# Reading an acidic surface: nanobody variants against a DUF6980 domain

The target is a DUF6980 domain-containing protein from Eubacteriales, and the sequence used here may be just one domain of it. The binder is a nanobody of 124 residues. Both chains are numbered sequentially from their first residue, not by an antibody numbering scheme.

Target sequence: MMTFCCEDMKNNINTNCCEHNEKFQCSDSLIYYDLIFDEYGLIVHDGGNSYILIKFCPWCGAELPESKRDKWFEELEQLGYDSPYDKEIPQKYKSDKWYR

Starting nanobody: QVQLVESGGGLVQAGDSLTLSCAASGRTDSIKRMGWFRQHPGKEREFVASIRWSGGSTYYADSVKGRFTISRDDVKNMVYLQMNSLKPEDTAVYYCAADSAYLVRSGFNRYVYWGQGTQVTVSS

Modelled complex:
Amino acid sequence: MMTFCCEDMKNNINTNCCEHNEKFQCSDSLIYYDLIFDEYGLIVHDGGNSYILIKFCPWCGAELPESKRDKWFEELEQLGYDSPYDKEIPQKYKSDKWYR
Amino acid sequence: QVQLVESGGGLVQAGDSLTLSCAASGRTDSIKRMGWFRQHPGKEREFVASIRWSGGSTYYADSVKGRFTISRDDVKNMVYLQMNSLKPEDTAVYYCAADSAYLVRSGFNRYVYWGQGTQVTVSS
Repeated sequence: MMTFCCEDMKNNINTNCCEHNEKFQCSDSLIYYDLIFDEYGLIVHDGGNSYILIKFCPWCGAELPESKRDKWFEELEQLGYDSPYDKEIPQKYKSDKWYR
Repeated sequence: QVQLVESGGGLVQAGDSLTLSCAASGRTDSIKRMGWFRQHPGKEREFVASIRWSGGSTYYADSVKGRFTISRDDVKNMVYLQMNSLKPEDTAVYYCAADSAYLVRSGFNRYVYWGQGTQVTVSS
């Protein structure tokens, strides 16, 4: 169950103006949340899938969680997975289970 | 943002050594890790080695362990790949790559900055 810092954040994350496509193709989408890395980013609408990590909610000012992206890669490297596209990575790393 | 320029590639004989260099410029204070990848003709890029910017931890693909050494020079913002005991199978375009503390891509894409590549050819 996902809890957001405020209603404005919740509404933007849950905006579904691109019902069949990636959120990055929806020009009204401003914030991307990645559950696996527990990170928020300001979407860069350049035709790709890039975002700039943010530390604070732009609406309510609450401090957002620090990205777990580096830890995710480091744990997998220590387990012997040099390529994150390896289909055999442990299942918990394909969801938020690796840090909850 | 960050620009990466590789150098040091060339044609060598099997068993030779070669050192690749990667110069980083721009907003280099955002880099947390740099690495080397290589791409054989008609194949996907594969990981070779990486080094953490802070602390200097290194990681190597199994195919190069014991032969290749990654290092960095903090003052010059340089990363090096010392390649010893080169084999024809090491023939590839070698790419320098860097992550960013601030700019990322969705999915499992660690590295957002890439150089143009330098060719290494190892003749038998």

Every complex described here is a computed model, and every verdict on binding is a prediction drawn from such models, not a measurement.

In the starting model, the nanobody sits across a target surface with two characters. One side is a helical stretch rich in acid, with D70, E74 and E77. Here the nanobody brings positive charge: K32 and R33 from CDR1, R52 from CDR2 and R110 from CDR3 all form salt bridges. One acid, D99 in CDR3, also lies near the target's D70.

The other side is more greasy and strand-like. CDR3 runs along it, with Y102 and V104 pairing backbone to backbone with the target's L53 and Y51. F108 sits among I36, F37, W72 and P84. Each variant below changes one residue of the running best, which at first is this starting design.

## 1. F108→Y

F108, in CDR3, packs against the target's I36, F37, W72 and P84. The substitution keeps the aromatic ring and adds a hydroxyl group.

Predicted affinity is about unchanged, and the running best stays as it was. In the model, Y108 keeps its packing on I36 and W72 but no longer packs on F37 or P84, and R33 loses its salt bridge with E77. The retained ring may be enough to offset these losses.

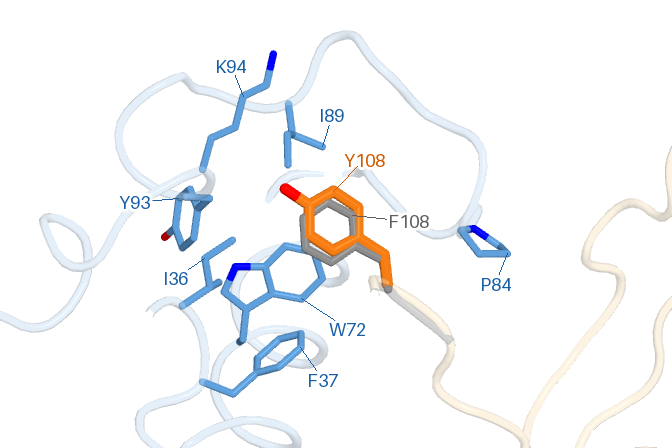
Close-up of F108→Y, with the old side chain in gray, the new one in orange and target residues I36, F37, W72 and P84 in blue. These views use one predicted model apiece and draw its polar contacts as dashes; only those that persist from model to model count as bonds in the text.

## 2. Y102→S

Y102 is near the start of the CDR3 stretch that meets the target. Its modelled contact is a backbone-to-backbone hydrogen bond with the target's L53. Serine swaps a large aromatic side chain for a very small polar one.

This one is strongly disfavored by the calculation, so the starting design remains the running best. The model no longer places residue 102 with any confidence, and the contact with L53 goes with it. Since that bond uses only backbone, the contacts don't say why the side chain matters; losing its bulk may leave this part of the loop less settled.

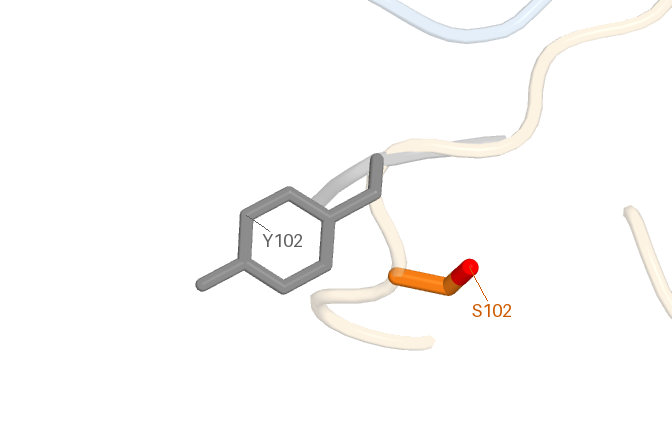
Close-up of Y102→S, with no target residue close enough to be drawn.

## 3. S106→A

S106, also in CDR3, lies against the target's F24 and Y32 and makes several hydrogen bonds to N49, through both its backbone and its side chain. Alanine removes the hydroxyl and leaves the size nearly the same.

The substitution is predicted to be tolerated, with no real change in affinity, and it is not carried forward. A106 still packs on F24 and Y32, now touches N49 as well, and keeps the backbone-to-backbone bond. The neighboring G107 gains a backbone hydrogen bond to the target's R69. The surviving backbone contact probably makes the hydroxyl less important.

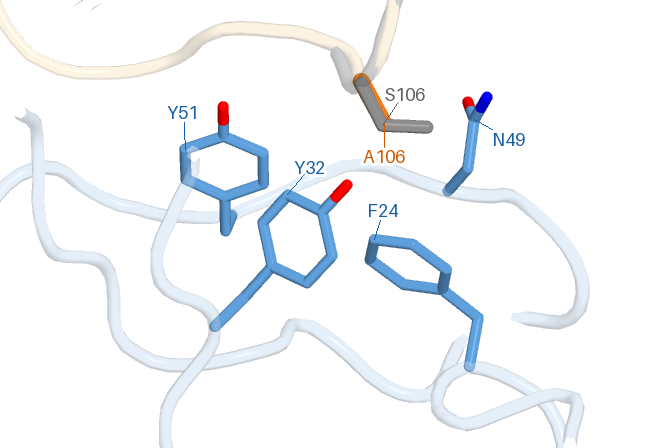
Close-up of S106→A, with target residues F24, Y32, N49 and Y51.

## 4. S106→N

The same serine, with the same contacts to F24, Y32 and N49, is now replaced by asparagine, which is larger but still polar and uncharged.

Again predicted affinity hardly moves, and the running best is unchanged. N106 packs on F24, Y32 and N49, adds a hydrogen bond to Y32, and keeps backbone bonds to N49. G107 again gains its bond to R69. With a smaller and a larger residue both accepted, the backbone looks like the steadier part of this contact.

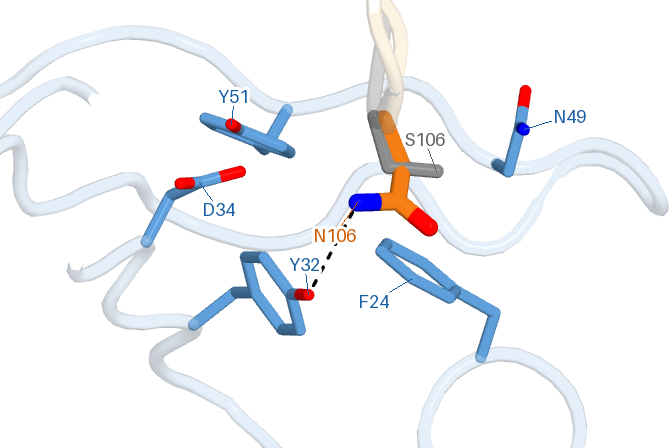
Close-up of S106→N, with target residues F24, Y32, D34, N49 and Y51.

## 5. R110→W

R110 sits late in CDR3, where it packs on the target's F73 and forms a salt bridge with E77. Tryptophan offers a broad aromatic surface but no positive charge.

Predicted affinity is lower, and the variant is set aside. W110 does find more to pack on: R69, F73 and P84. Elsewhere R33 trades its salt bridge with E77 for one with D70, K65 pairs with D82, and Y59 bonds to E77, while F47 loses its packing on D82. The likely cost is the charge that arginine supplied next to an acidic helix, which added packing doesn't replace.

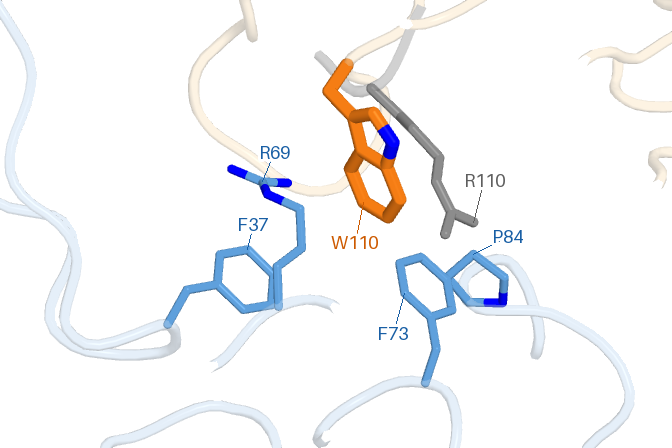
Close-up of R110→W, with the old binder laid onto the new pose and target residues F37, R69, F73 and P84.

## 6. S50→N

S50 of the nanobody is in CDR2 and only grazes the target's E77. Asparagine is longer and carries an amide in place of the hydroxyl.

The calculation favors this substitution, and S50→N becomes part of the running best. N50 now forms a hydrogen bond with E77, and F108 picks up packing on Y85, although R33 loses its salt bridge with E77. A plausible reason is reach: the longer polar side chain can engage an acid that serine only brushed.

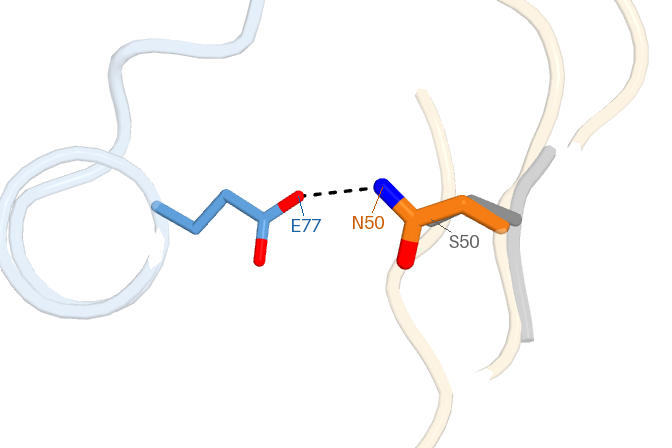
Close-up of S50→N, with target residue E77.

## 7. Y59→F

Y59, another CDR2 residue, packs on the target's E77 and D82. Phenylalanine is the same ring without the hydroxyl.

The prediction is essentially level, so the running best keeps its tyrosine. F59 packs on the same two residues. The ring seems to account for most of what this position does here.

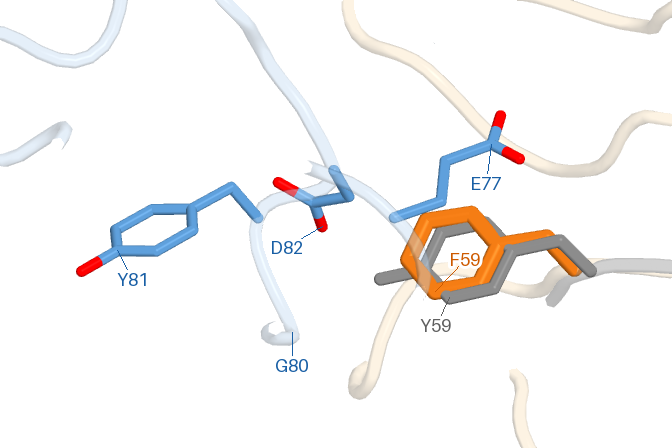
Close-up of Y59→F, with target residues E77, G80, Y81 and D82.

## 8. R110→Y

Position 110 comes up again, with arginine still packing on F73 and paired with E77. Tyrosine keeps some polarity and an aromatic ring but has no charge.

This is predicted to be severely damaging, and the running best stands. Y110 still packs on F73, but the salt bridge is gone. R33 shifts its pairing from E74 to D70, and the backbone hydrogen bonds from S106 to N49 and from N109 to R69 disappear. As with tryptophan, an aromatic ring appears to be a poor substitute for positive charge.

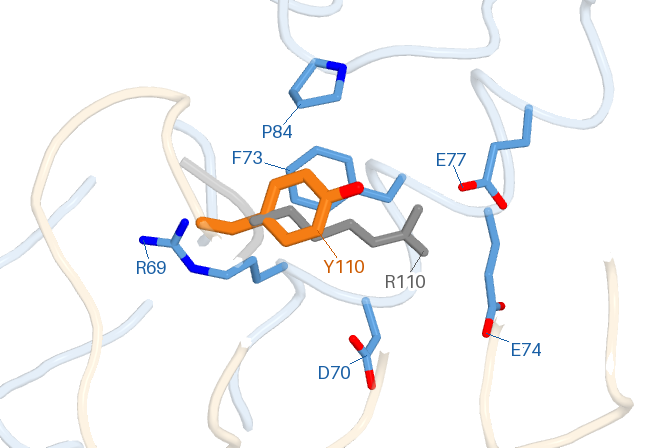
Close-up of R110→Y, with target residues R69, D70, F73, E74, E77 and P84.

## 9. Y59→R

Back in CDR2, Y59 packs on E77 and D82, both acidic. Arginine brings a positive charge to the pair.

Predicted affinity stays about where it was, and the substitution is not kept. R59 does form salt bridges with both E77 and D82, but N50 loses its hydrogen bond to E77. The new charge pairs may simply be balanced by that loss.

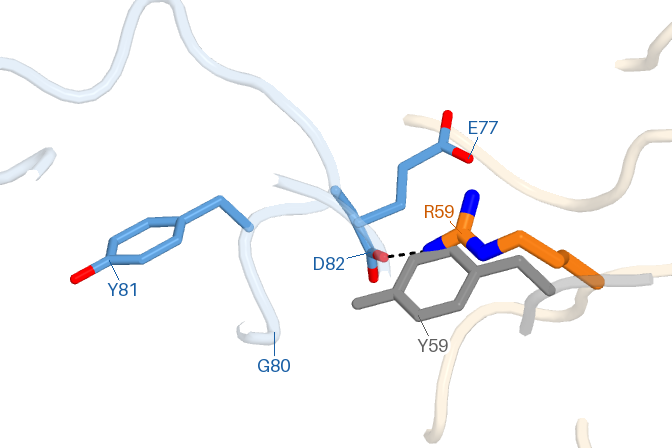
Close-up of Y59→R, with target residues E77, G80, Y81 and D82.

## 10. D99→N

D99, early in CDR3, lies close to the target's D70, placing two negative charges near each other. Asparagine is nearly the same size but neutral.

Predicted affinity rises, and D99→N joins S50→N in the running best. N99 only skims D70, while R33 and R110 both gain salt bridges with that acid. K32 loses its own salt bridge there, and F47 and Y59 stop packing on D82. Removing a like charge probably makes D70 easier for the arginines to approach.

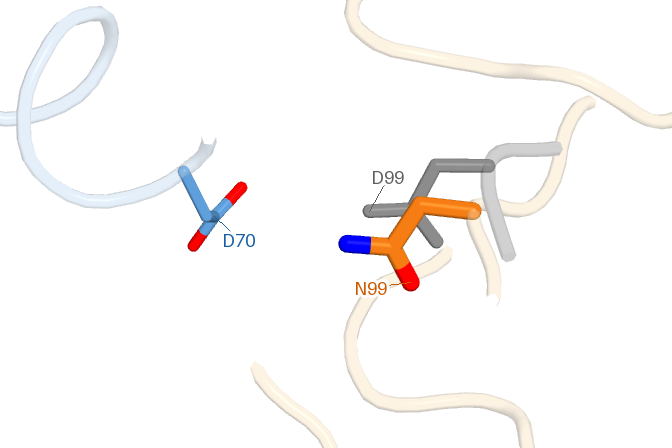
Close-up of D99→N, with target residue D70.

## 11. L103→I

L103 sits between two CDR3 residues that pair with the target's strand, but its own side chain only lightly meets S50, Y51 and I52 of the target. Isoleucine is the same size and just as greasy, with a different branching pattern.

The calculation sees no meaningful difference, and leucine stays. I103 packs somewhat more firmly on S50 and I52. So conservative a swap would be expected to change little.

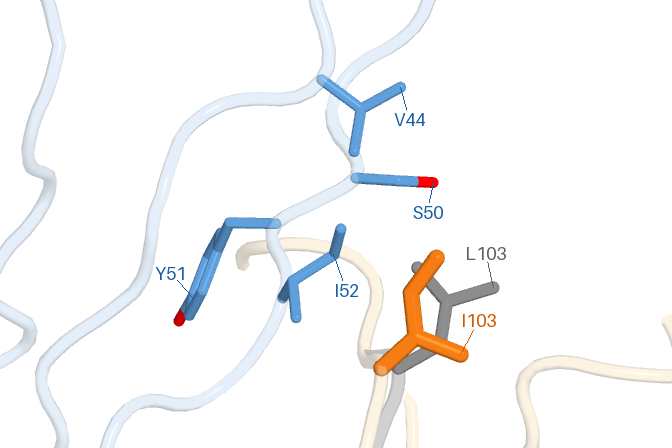
Close-up of L103→I, with target residues V44, S50, Y51 and I52.

## 12. F108→I

In the running best, F108 packs on I36, F37, W72, P84 and Y85. Isoleucine stays greasy but gives up the aromatic ring.

This too is predicted to be tolerated, with affinity about equal, and phenylalanine is retained. I108 packs on F37, W72, F73 and Y85, and its backbone bonds to Y85; Y59 also regains packing on D82. Together with the earlier tyrosine, this suggests the pocket accepts different bulky side chains.

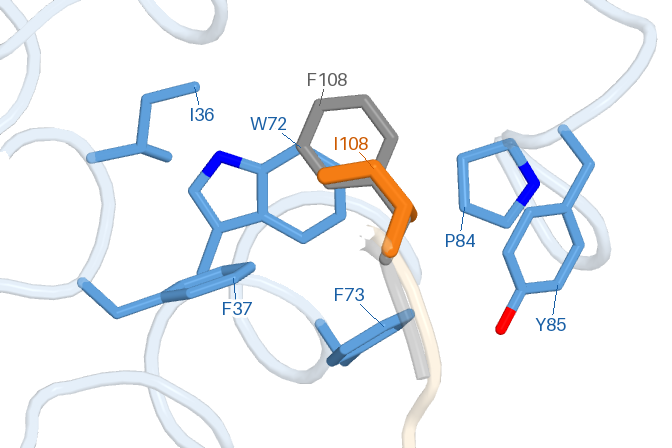
Close-up of F108→I, with target residues I36, F37, W72, F73, P84 and Y85.

## 13. R105→I

R105, in the middle of CDR3, makes only light contact with the target's N49, S50 and R69. Isoleucine replaces a long charged side chain with a compact greasy one.

The substitution is predicted to be advantageous, and it is carried forward with S50→N and D99→N. I105 has the same faint contacts as before, while S106 gains a side-chain hydrogen bond to the backbone of N49. The contacts explain little of the gain; one possibility is relief from holding a positive charge near the target's own R69.

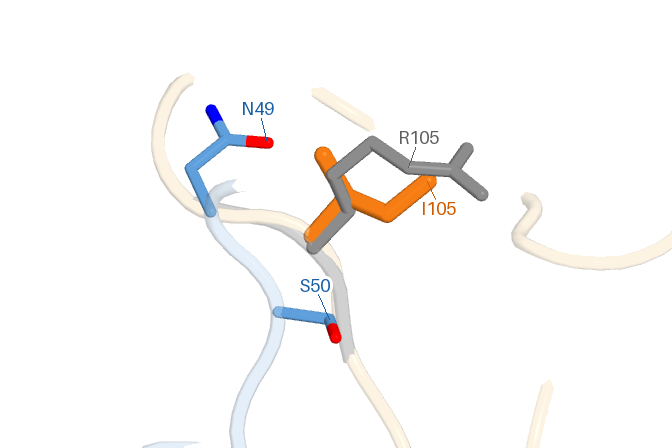
Close-up of R105→I, with target residues N49 and S50.

## 14. N50→D

N50, introduced earlier in CDR2, hydrogen-bonds to the target's E77. Aspartate has almost the same shape but a negative charge.

Predicted affinity falls sharply, and N50 stays. D50 now sits near E77 as a like charge, R33 loses its packing and salt bridge with D70, and Y59 loses a hydrogen bond to the backbone of E77. Repulsion between the two acids is the likely reason.

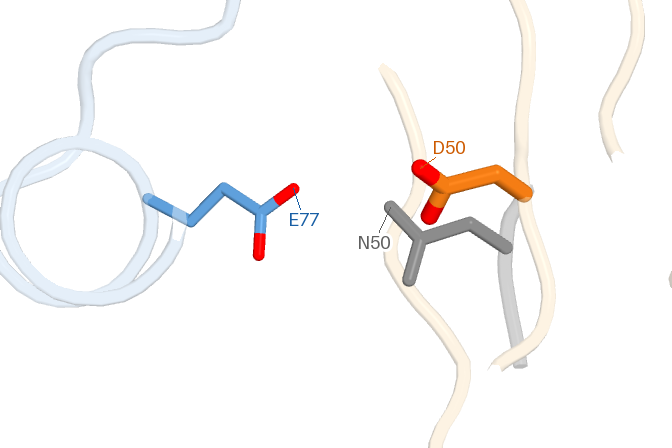
Close-up of N50→D, with target residue E77.

## 15. N109→D

N109 of CDR3 uses its backbone to hydrogen-bond with the target's R69. The change to aspartate adds a negative charge at nearly constant size.

The calculation disfavors it, and the running best is unchanged. The backbone bond to R69 survives, and the one listed loss is the side-chain bond from S106 to the backbone of N49. Those contacts don't account clearly for the drop, especially as an acid near an arginine might have been expected to help.

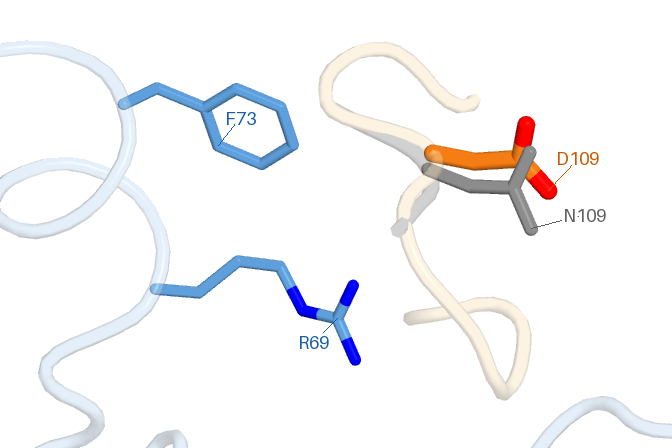
Close-up of N109→D, with target residues R69 and F73.

## 16. G55→D

G55 is in CDR2 and has no steady contact with the target. Aspartate adds a charged side chain there.

Predicted affinity is effectively unchanged, and glycine stays. D55 makes no steady contact either, though K32 gains a salt bridge with the target's E66. A position this detached from the target would be expected to have little influence.

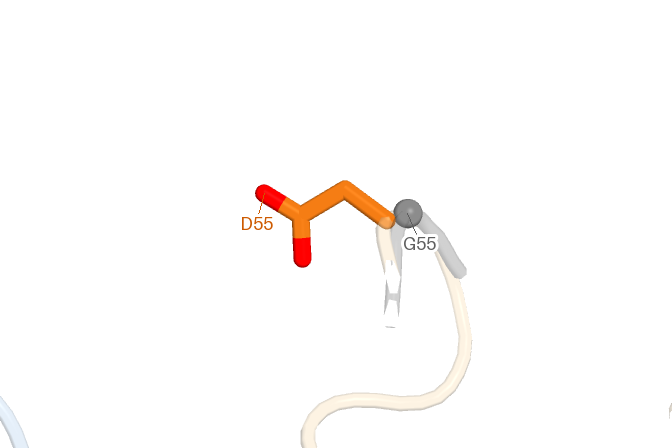
Close-up of G55→D, with no target residue close enough to be drawn.

## 17. R110→V

By now R110 forms salt bridges with both D70 and E77 while packing on F73. Valine is short, greasy and uncharged.

The variant is predicted to be far weaker, so arginine remains. V110 keeps the packing on F73 but neither salt bridge. The other arginines rearrange: R33 pairs with E77 instead of E74 and stops packing on D70, while R52 reaches D70. Y59 also loses its bond to the backbone of E77. Loss of positive charge is again the likeliest cause.

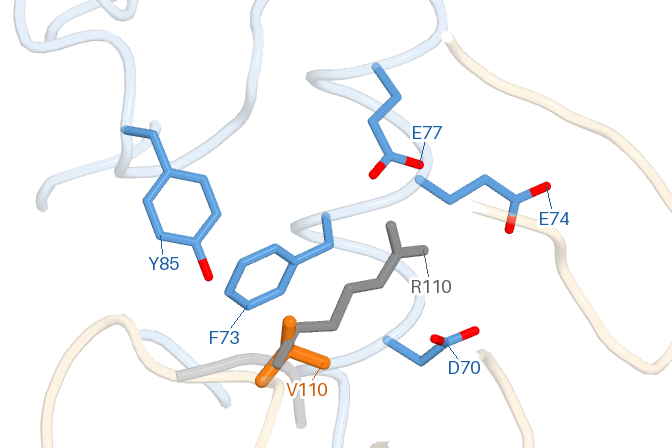
Close-up of R110→V, with target residues D70, F73, E74, E77 and Y85.

## The final design

The overall best is the starting nanobody with three substitutions: S50→N, D99→N and R105→I. Its predicted affinity is far higher than that of the starting design.

Final nanobody: QVQLVESGGGLVQAGDSLTLSCAASGRTDSIKRMGWFRQHPGKEREFVANIRWSGGSTYYADSVKGRFTISRDDVKNMVYLQMNSLKPEDTAVYYCAANSAYLVISGFNRYVYWGQGTQVTVSS

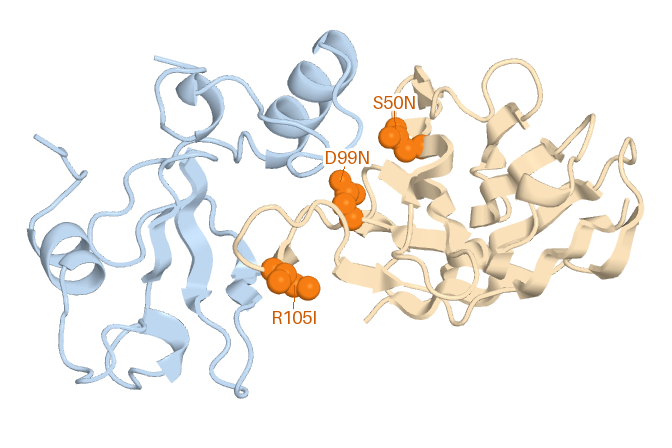
The whole final complex, with the target in pale blue, the binder in pale orange and the side chains that differ from the start shown as orange spheres.

## What this target wants from a binder

The predictions favor positive charge against the acidic helix. R110 is the clearest case: tryptophan, tyrosine and valine all lower predicted affinity, even though each still packs on F73. R33 and R52 also pair with the helix's acids in the final model, but neither was varied, so their importance is only inferred.

Near E77, position 50 favors a neutral polar side chain that can hydrogen-bond. Asparagine is predicted to be better than serine, and far better than aspartate. Position 99 likewise favors asparagine over aspartate beside D70. The thing to avoid is negative charge facing these acids. Aspartate is also disfavored at position 109, for less obvious reasons, but tolerated at position 55, away from the target.

Along the strand, CDR3 relies heavily on backbone pairing. Y102 is worth keeping, judging by the one replacement tried, and isoleucine is favored over arginine at 105, though the contacts barely show why.

Other positions are more forgiving. Position 108 wants bulk and accepts phenylalanine, tyrosine or isoleucine. Position 106 takes serine, alanine or asparagine, position 59 takes tyrosine, phenylalanine or arginine, and position 103 takes leucine or isoleucine. A new contact at such sites, even a salt bridge, doesn't guarantee a predicted gain: what matters is whether the rest of the interface holds together around it.